Side-chain replacements in a minibinder against a Rheinheimera PBP domain-containing protein

This site on a PBP domain-containing protein from Rheinheimera poses a mixed chemical problem. Positively charged lysine and arginine side chains lie among aliphatic ones, and much of the surface is loop, with polar backbone groups within reach. A binder has to cover the nonpolar parts without cutting those charges and backbone groups off from partners.

Target sequence: MIKSAKILLLIFPSMLVYADNPPPPPLVVAHTAVAVERLSKSQLRSIYLKRQVIWPNGDKIKVYMLPAKSVTHQQFSQANLQMFPYQLEQTWQKLTFSGIGTPPVEVASAAHMLQLIQTTPGAIGYLPYGNEINNAKVIEIQP

Starting 64-residue minibinder: QDVEVRTPKEREIYALMKRRAAEKGVPLEQAAIDVLWDGWDANGDDLPPETRRAFAALFERISQ

Backbone model:
């Protein structure tokens, strides 16, 4: 009877991939009358930096934000805009100081955000991932 | 769109805005934003005070 007590344990050299998928970015949402279905991240940045102020159909863009300290705003800024929150704030402070434009309007909660988007033609904003969306349009964000 | 111009600086800036609107085929309000950003980029994110006042005055009148 051959007893091989020394089976070489072959340790697979496979790296354990411990990275979970990051949470999906916040949903970008617009009023149903907004005639855009898709935006690149670059186009979304232009809207939030107030470089683009008119939709392609000529309607004014109404830009909303959640509180700057909110987790959702920080996720939106970094994942959807690919910007640090302070970079956005510097741009908006420049607009305010100049008296030439208006920063995005801050909305106190996701519930108020959805309500404003539903009732304001030309509105764009964002909501936490998994938020229920009704009577509003989800904008597909492309790289 | 007929916009009142009150100063030489406003006239200079308004002419840039109209030219931009014609060149890009965009509404005057969007062209005004484009000219503003060109000015900021050229001046390191700052504007001379007279230039800033002229933009603010013109923007207010364009938006009415």
């Amino acid at each position: 009877m051959i007893k091989s007590a020394k089976i070489l344990l072959l340790i697979f050299p496979s790296m354990l991939v411990y990275a979970d998928n990051p949470p999906p970015p916040p949903l970008v949402v617009a009023h149903t009358a907004v005639a855009v279905e898709r935006l690149s991240k670059s186009q979304l940045r232009s809207i939030y930096l107030k470089r683009q102020v008119i939709w392609p159909n000529g309607d004014k863009i109404k830009v909303y934000m959640l509180p700057a300290k909110s987790v959702t705003h920080q996720q939106f800024s970094q994942a959807n805009l690919q910007m640090f929150p302070y970079q956005l704030e510097q741009t908006w402070q420049k607009l305010t100081f100049s008296g030439i434009g208006t920063p995005p309007v801050e909305v106190a909660s996701a519930a108020h955000m959805l309500q404003l988007i539903q009732t304001t033609p030309g509105a764009i904003g964002y909501l936490p991932y998994g938020n229920e969306i009704n009577n509003a349009k989800v904008i597909e964000i492309q790289p | 769109q007929d916009v009142e111009v009150r100063t030489p600086k406003e006239r200079e800036i308004y002419a840039l805005m109209k030219r931009r609107a014609a060149e890009k085929g965009v509404p005057l309000e969007q062209a005004a934003i484009d000219v503003l950003w060109d000015g900021w980029d050229a001046n390191g994110d700052d504007l001379p005070p007279e230039t800033r006042r002229a933009f603010a005055a013109l923007f207010e009148r364009i938006s009415q």

All structures and effects here come from computed predictions of the interface, and none has been confirmed by experiment. Each round makes replacements in the current lead, which is initially the starting binder.

1. L36F/W37M/W40Q/F59I is predicted to be harmful. In the lead, binder L36 in helix 2 and F59 in helix 3 rest against target I100, while the two helix 2 tryptophans cover target R51, T91, K94, L95 and S98. The variant cannot be placed reliably on the target. Losing two broad rings is a plausible cause, but the four replacements are not separated.

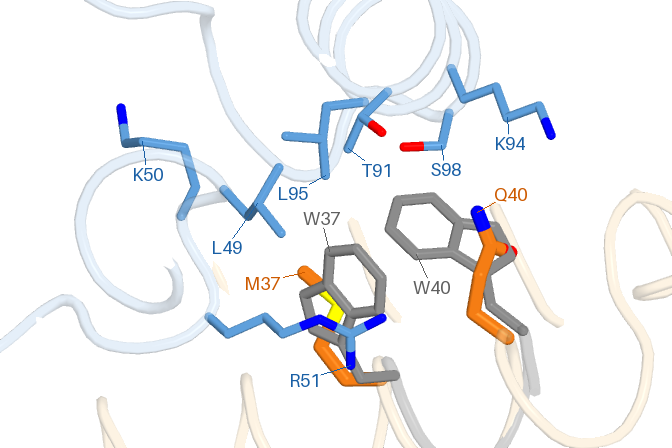
W37M and W40Q near target R51, T91, K94 and L95, with old side chains in gray, new ones in orange and target residues in blue. Only one of the repeated predictions is pictured each time, with dashes for its possible hydrogen bonds; some don't hold up in repeat predictions, and the text doesn't count them.

2. E29D/I33L, in helix 2, is predicted to be very harmful. Binder E29 forms a salt bridge with target K60, and binder I33 lies against target R51 and V53. Both replacements preserve chemical class, yet no dependable binding arrangement emerges, suggesting that length or branching matters here.

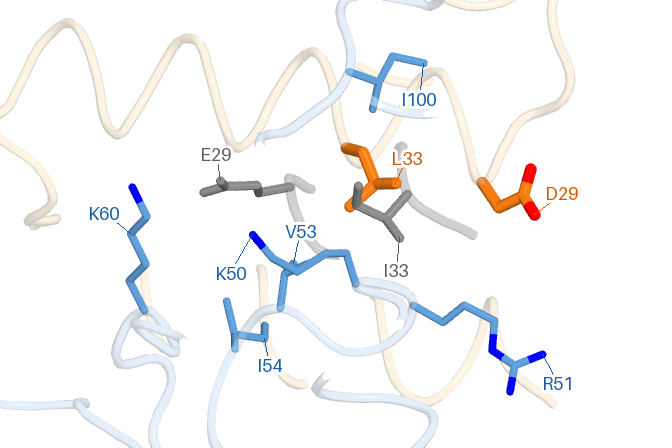
E29D and I33L beside target R51, V53, I54 and K60.

3. For E29F alone, the predicted effect is harmful. Phenylalanine cannot form the salt bridge to target K60, and the binder's placement becomes uncertain. The starting design may depend on that charge pair.

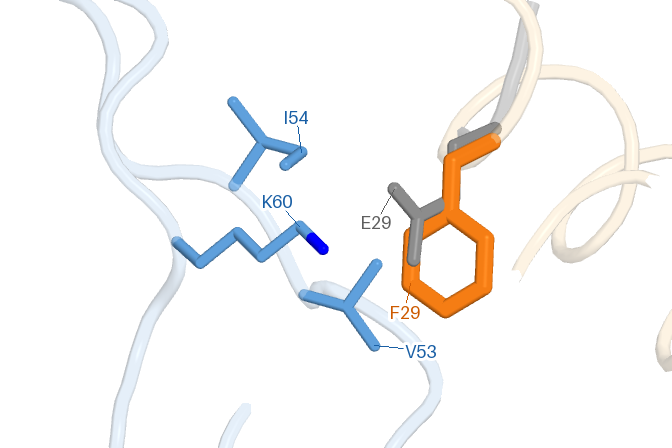
E29F with target V53, I54 and K60.

4. D46P, in a binder loop, is predicted to be harmless. Neither residue makes lasting contact with the target. Neighboring binder D45 loses its salt bridge to target K94, so that pairing appears dispensable. With no gain, the lead stays the same.

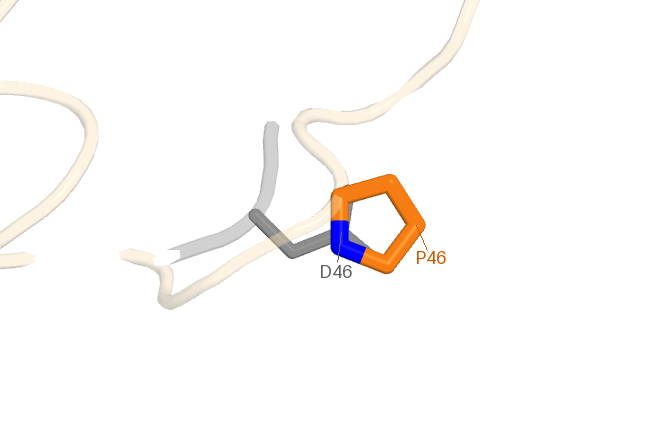
D46P, with no target residue near enough to draw.

5. The prediction for E29L/Q30T/D34Y/R52A is that it is very harmful. In the lead, binder E29 pairs with target K60, and binder Q30 hydrogen-bonds to the backbone of target R51 and V53. Binder D34 grazes target R51, and binder R52 in helix 3 meets target S98. The variant has no trustworthy position, and the damage cannot be assigned to one replacement.

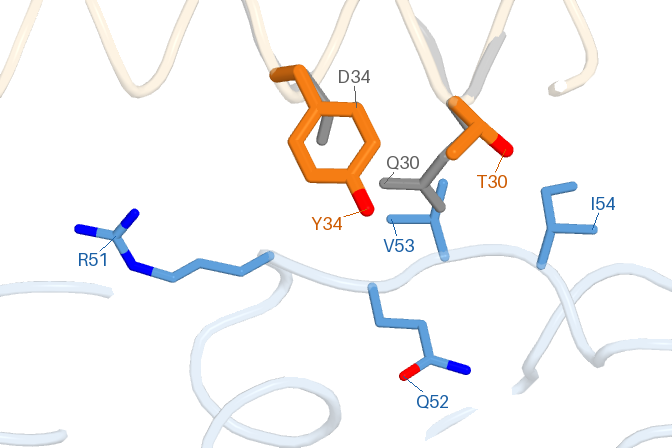
Q30T and D34Y, overlaid on the earlier design's pose, near target R51, Q52, V53 and I54.

6. I33T is predicted to be very helpful, and the variant becomes the current lead. Threonine sits against target R51 and V53 just as isoleucine does, so the contacts do not explain the gain. A smaller, more polar side chain that is still beta-branched may fit better beside this charged loop.

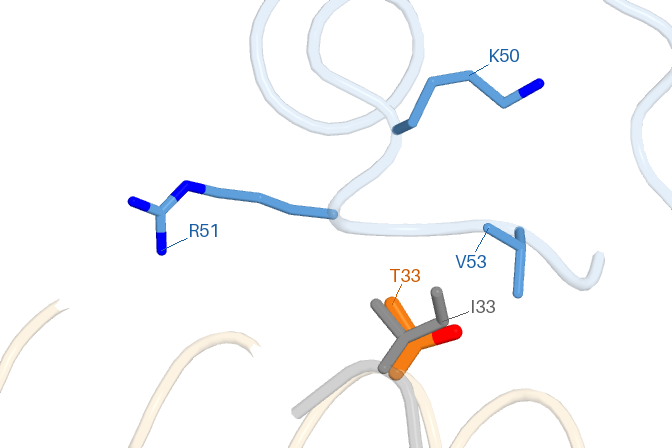
I33T beside target K50, R51 and V53.

7. E29F/F59L is predicted to be harmless, but is not adopted. Binder F29 trades the salt bridge for packing against target V53, I54 and K60. The smaller L59 of the binder only brushes target I100, while binder W40 gains contact with that residue. These gains and losses may offset each other.

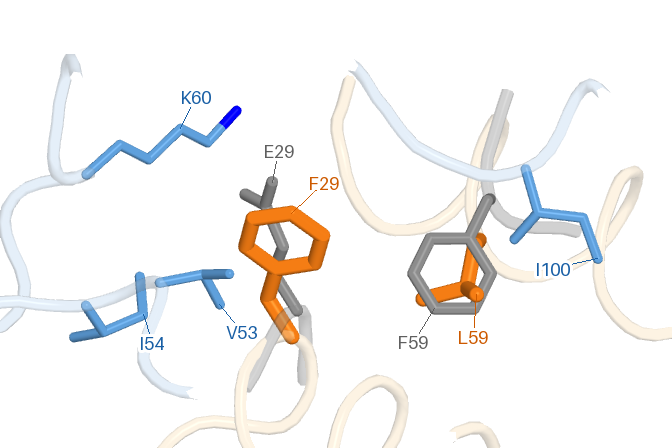
E29F and F59L with target V53, I54, K60 and I100.

8. Made alone in the current lead, E29F is predicted to be harmless and is not kept. The ring again lies against target V53, I54 and K60, apparently compensating for the salt bridge. The contrast with round 3 suggests that binder T33 makes the interface more tolerant.

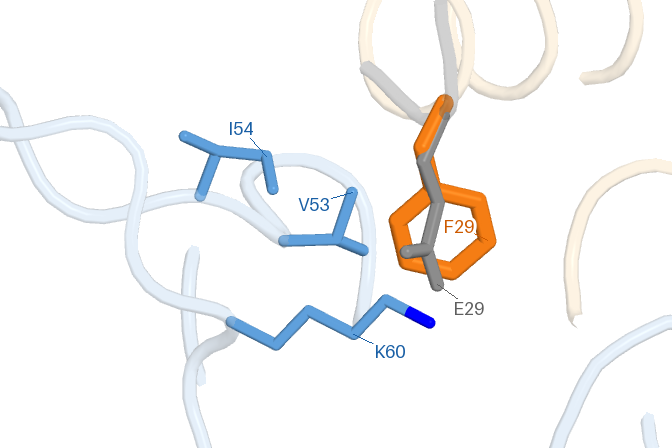
E29F next to target V53, I54 and K60.

9. Q30E/L36M/D41E/F55V is predicted to be very harmful, leaving no reliable complex. In the lead, binder Q30 hydrogen-bonds to the backbone of target R51, V53 and I54, binder D41 pairs with target R51, and binder L36 and F55 contact target I100. Unlike glutamine, charged glutamate cannot donate hydrogen bonds, although any of the four replacements could contribute.

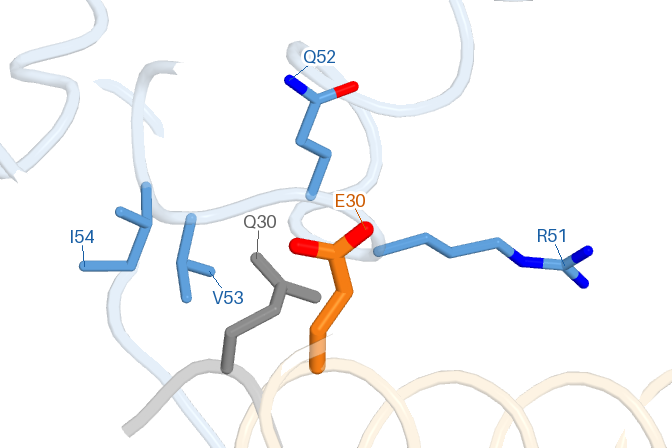
Q30E beside target R51, Q52, V53 and I54.

10. In helix 1, L16Q is predicted to be harmless, and the lead is unchanged. Neither side chain engages the target consistently, which probably explains the tolerance.

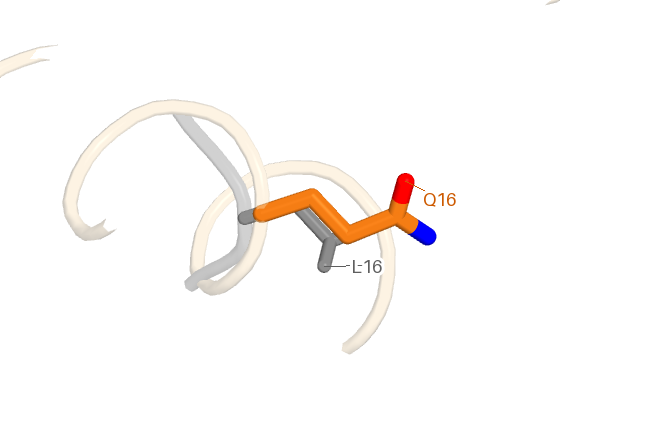
L16Q, with no target residue within drawing range.

11. On its own, E29D is predicted to be harmful. The salt bridge to target K60 gives way to marginal contact with target V53, I54 and K60, although binder Q30 gains packing against target V53. Aspartate keeps the charge but is one methylene shorter, and probably lacks the reach either to pair like glutamate or to pack like phenylalanine.

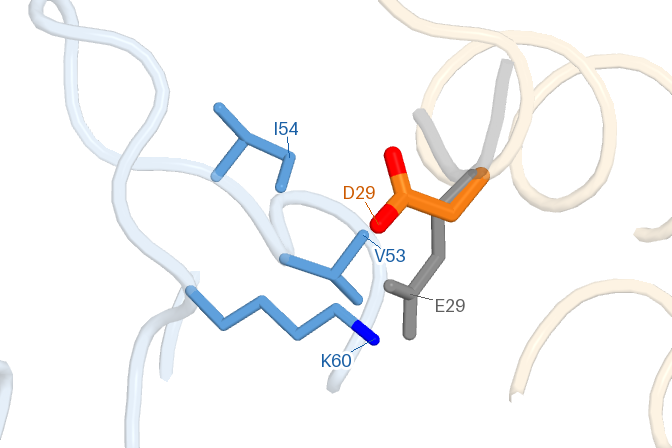
E29D with target V53, I54 and K60.

12. A very harmful effect is predicted for W37Q. Binder W37 hydrogen-bonds to the backbone of target K50 and lies against target R51, T91 and K94. With glutamine, the binder finds no convincing placement. Glutamine can also donate a hydrogen bond, so the size and shape of the indole ring are likely what is missing.

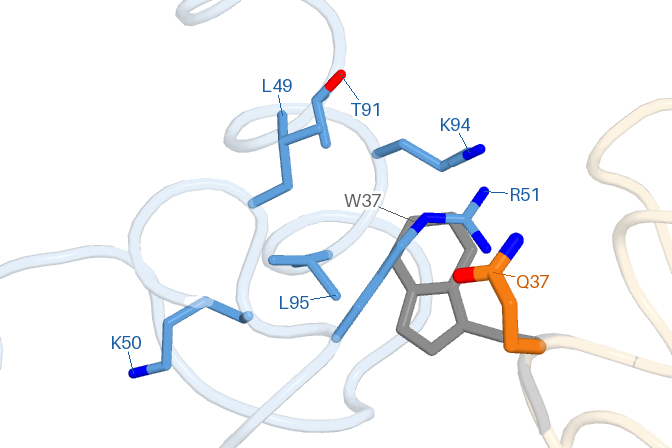
W37Q, overlaid on the earlier design's pose, among target K50, R51, T91 and K94.

13. E29D/A56T is predicted to be very harmful. In the lead, binder E29 pairs with target K60, and binder A56 in helix 3 lightly touches target S98, G99 and I100. The variant's position is unresolved. The drop exceeds that for E29D alone, suggesting that threonine adds harm, perhaps by crowding the target surface.

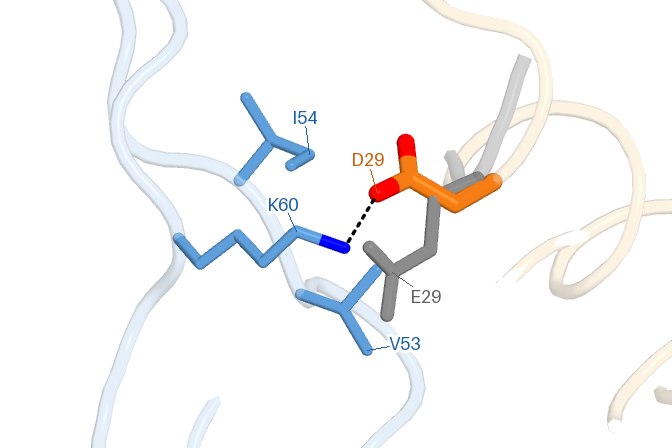
E29D near target V53, I54 and K60.

14. D2E/R19A/G39A/F59L is predicted to be helpful, and all four replacements enter the lead. Binder positions 2 (loop), 19 (helix 1) and 39 (helix 2) have no persistent target contact before or after. Binder L59 loosens contact with target I100, while binder W40 and A56 now pack against it. F59L brings no evident gain in round 7, so the others may contribute, for instance through alanine stabilizing helix 2, but none is isolated.

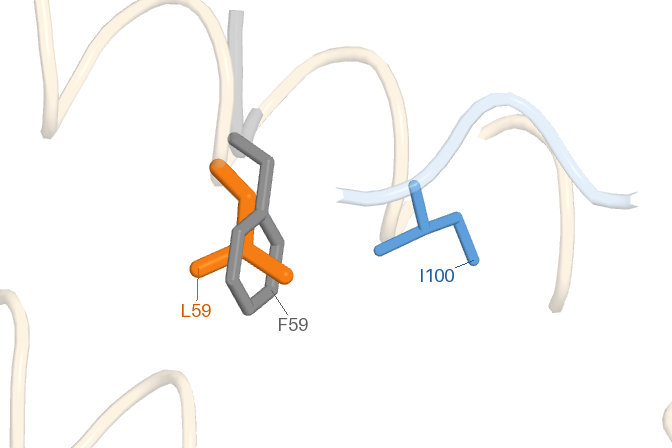
F59L beside target I100.

15. Together, L36V/D46P are predicted to be helpful and are carried forward. The smaller valine keeps the contact with target I100. The proline makes no stable target contact, and binder D45 again loses its salt bridge to target K94. The neutral result for D46P in round 4 points toward valine, but the background differs and the contacts do not explain the improvement.

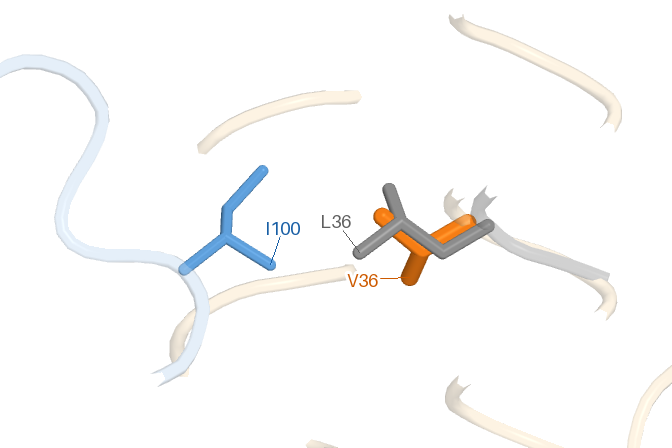
L36V beside target I100.

16. L47W/A56L is predicted to be very harmful. Binder loop position 47 loses its faint contact with target I100, while binder L56 still packs against that residue. Binder W37 shifts from target T91 and K94 to target L95, and binder W40 from target L95 to S98. Binder P27 gains contact with target I54. The added bulk seems to displace both tryptophans, though either replacement could be responsible.

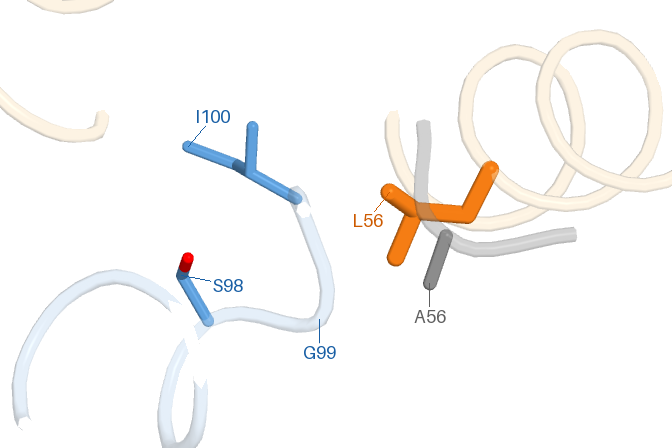
A56L near target S98, G99 and I100.

The best design is the lead from round 15, carrying D2E/R19A/I33T/L36V/G39A/D46P/F59L. Its interface is modelled with confidence and is predicted to be far better than that of the starting design.

Final sequence: QEVEVRTPKEREIYALMKARAAEKGVPLEQAATDVVWDAWDANGDPLPPETRRAFAALLERISQ

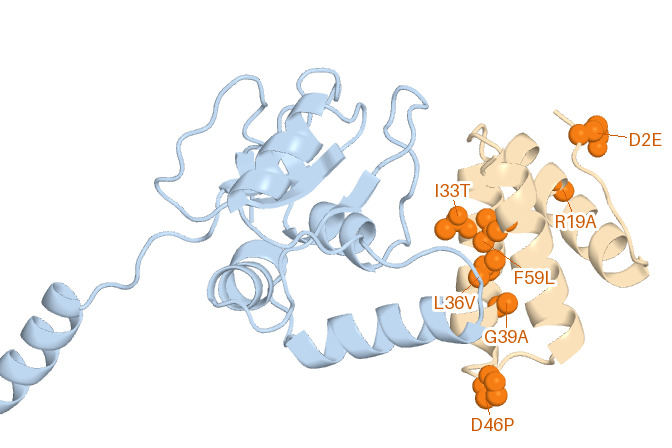
The whole final complex, with the target in pale blue, the binder in pale orange and side chains that differ from the start as orange spheres.

The predictions favor a binder whose helix 2 carries most of the interface. The clearest single-position preferences are tryptophan at binder 37, spanning target K50, R51, T91 and K94, and threonine over isoleucine at binder 33, beside target R51 and V53. Binder 29 needs reach toward target K60: glutamate serves, as does phenylalanine once binder T33 is present. The best design also keeps binder Q30 for backbone hydrogen bonds, D41 for a salt bridge to target R51, and binder W40 over target K94, L95 and I100, although none of these three is varied alone.

Target I100 is surrounded by binder V36, W40, R52, F55, A56 and L59, a mostly nonpolar set in which modest side chains suffice at 36, 56 and 59. The salt bridge to target K94 appears optional. The predictions argue against shortening binder 29 to aspartate, exchanging the ring of binder W37 for a smaller polar group and, less certainly, enlarging binder 56 beyond alanine.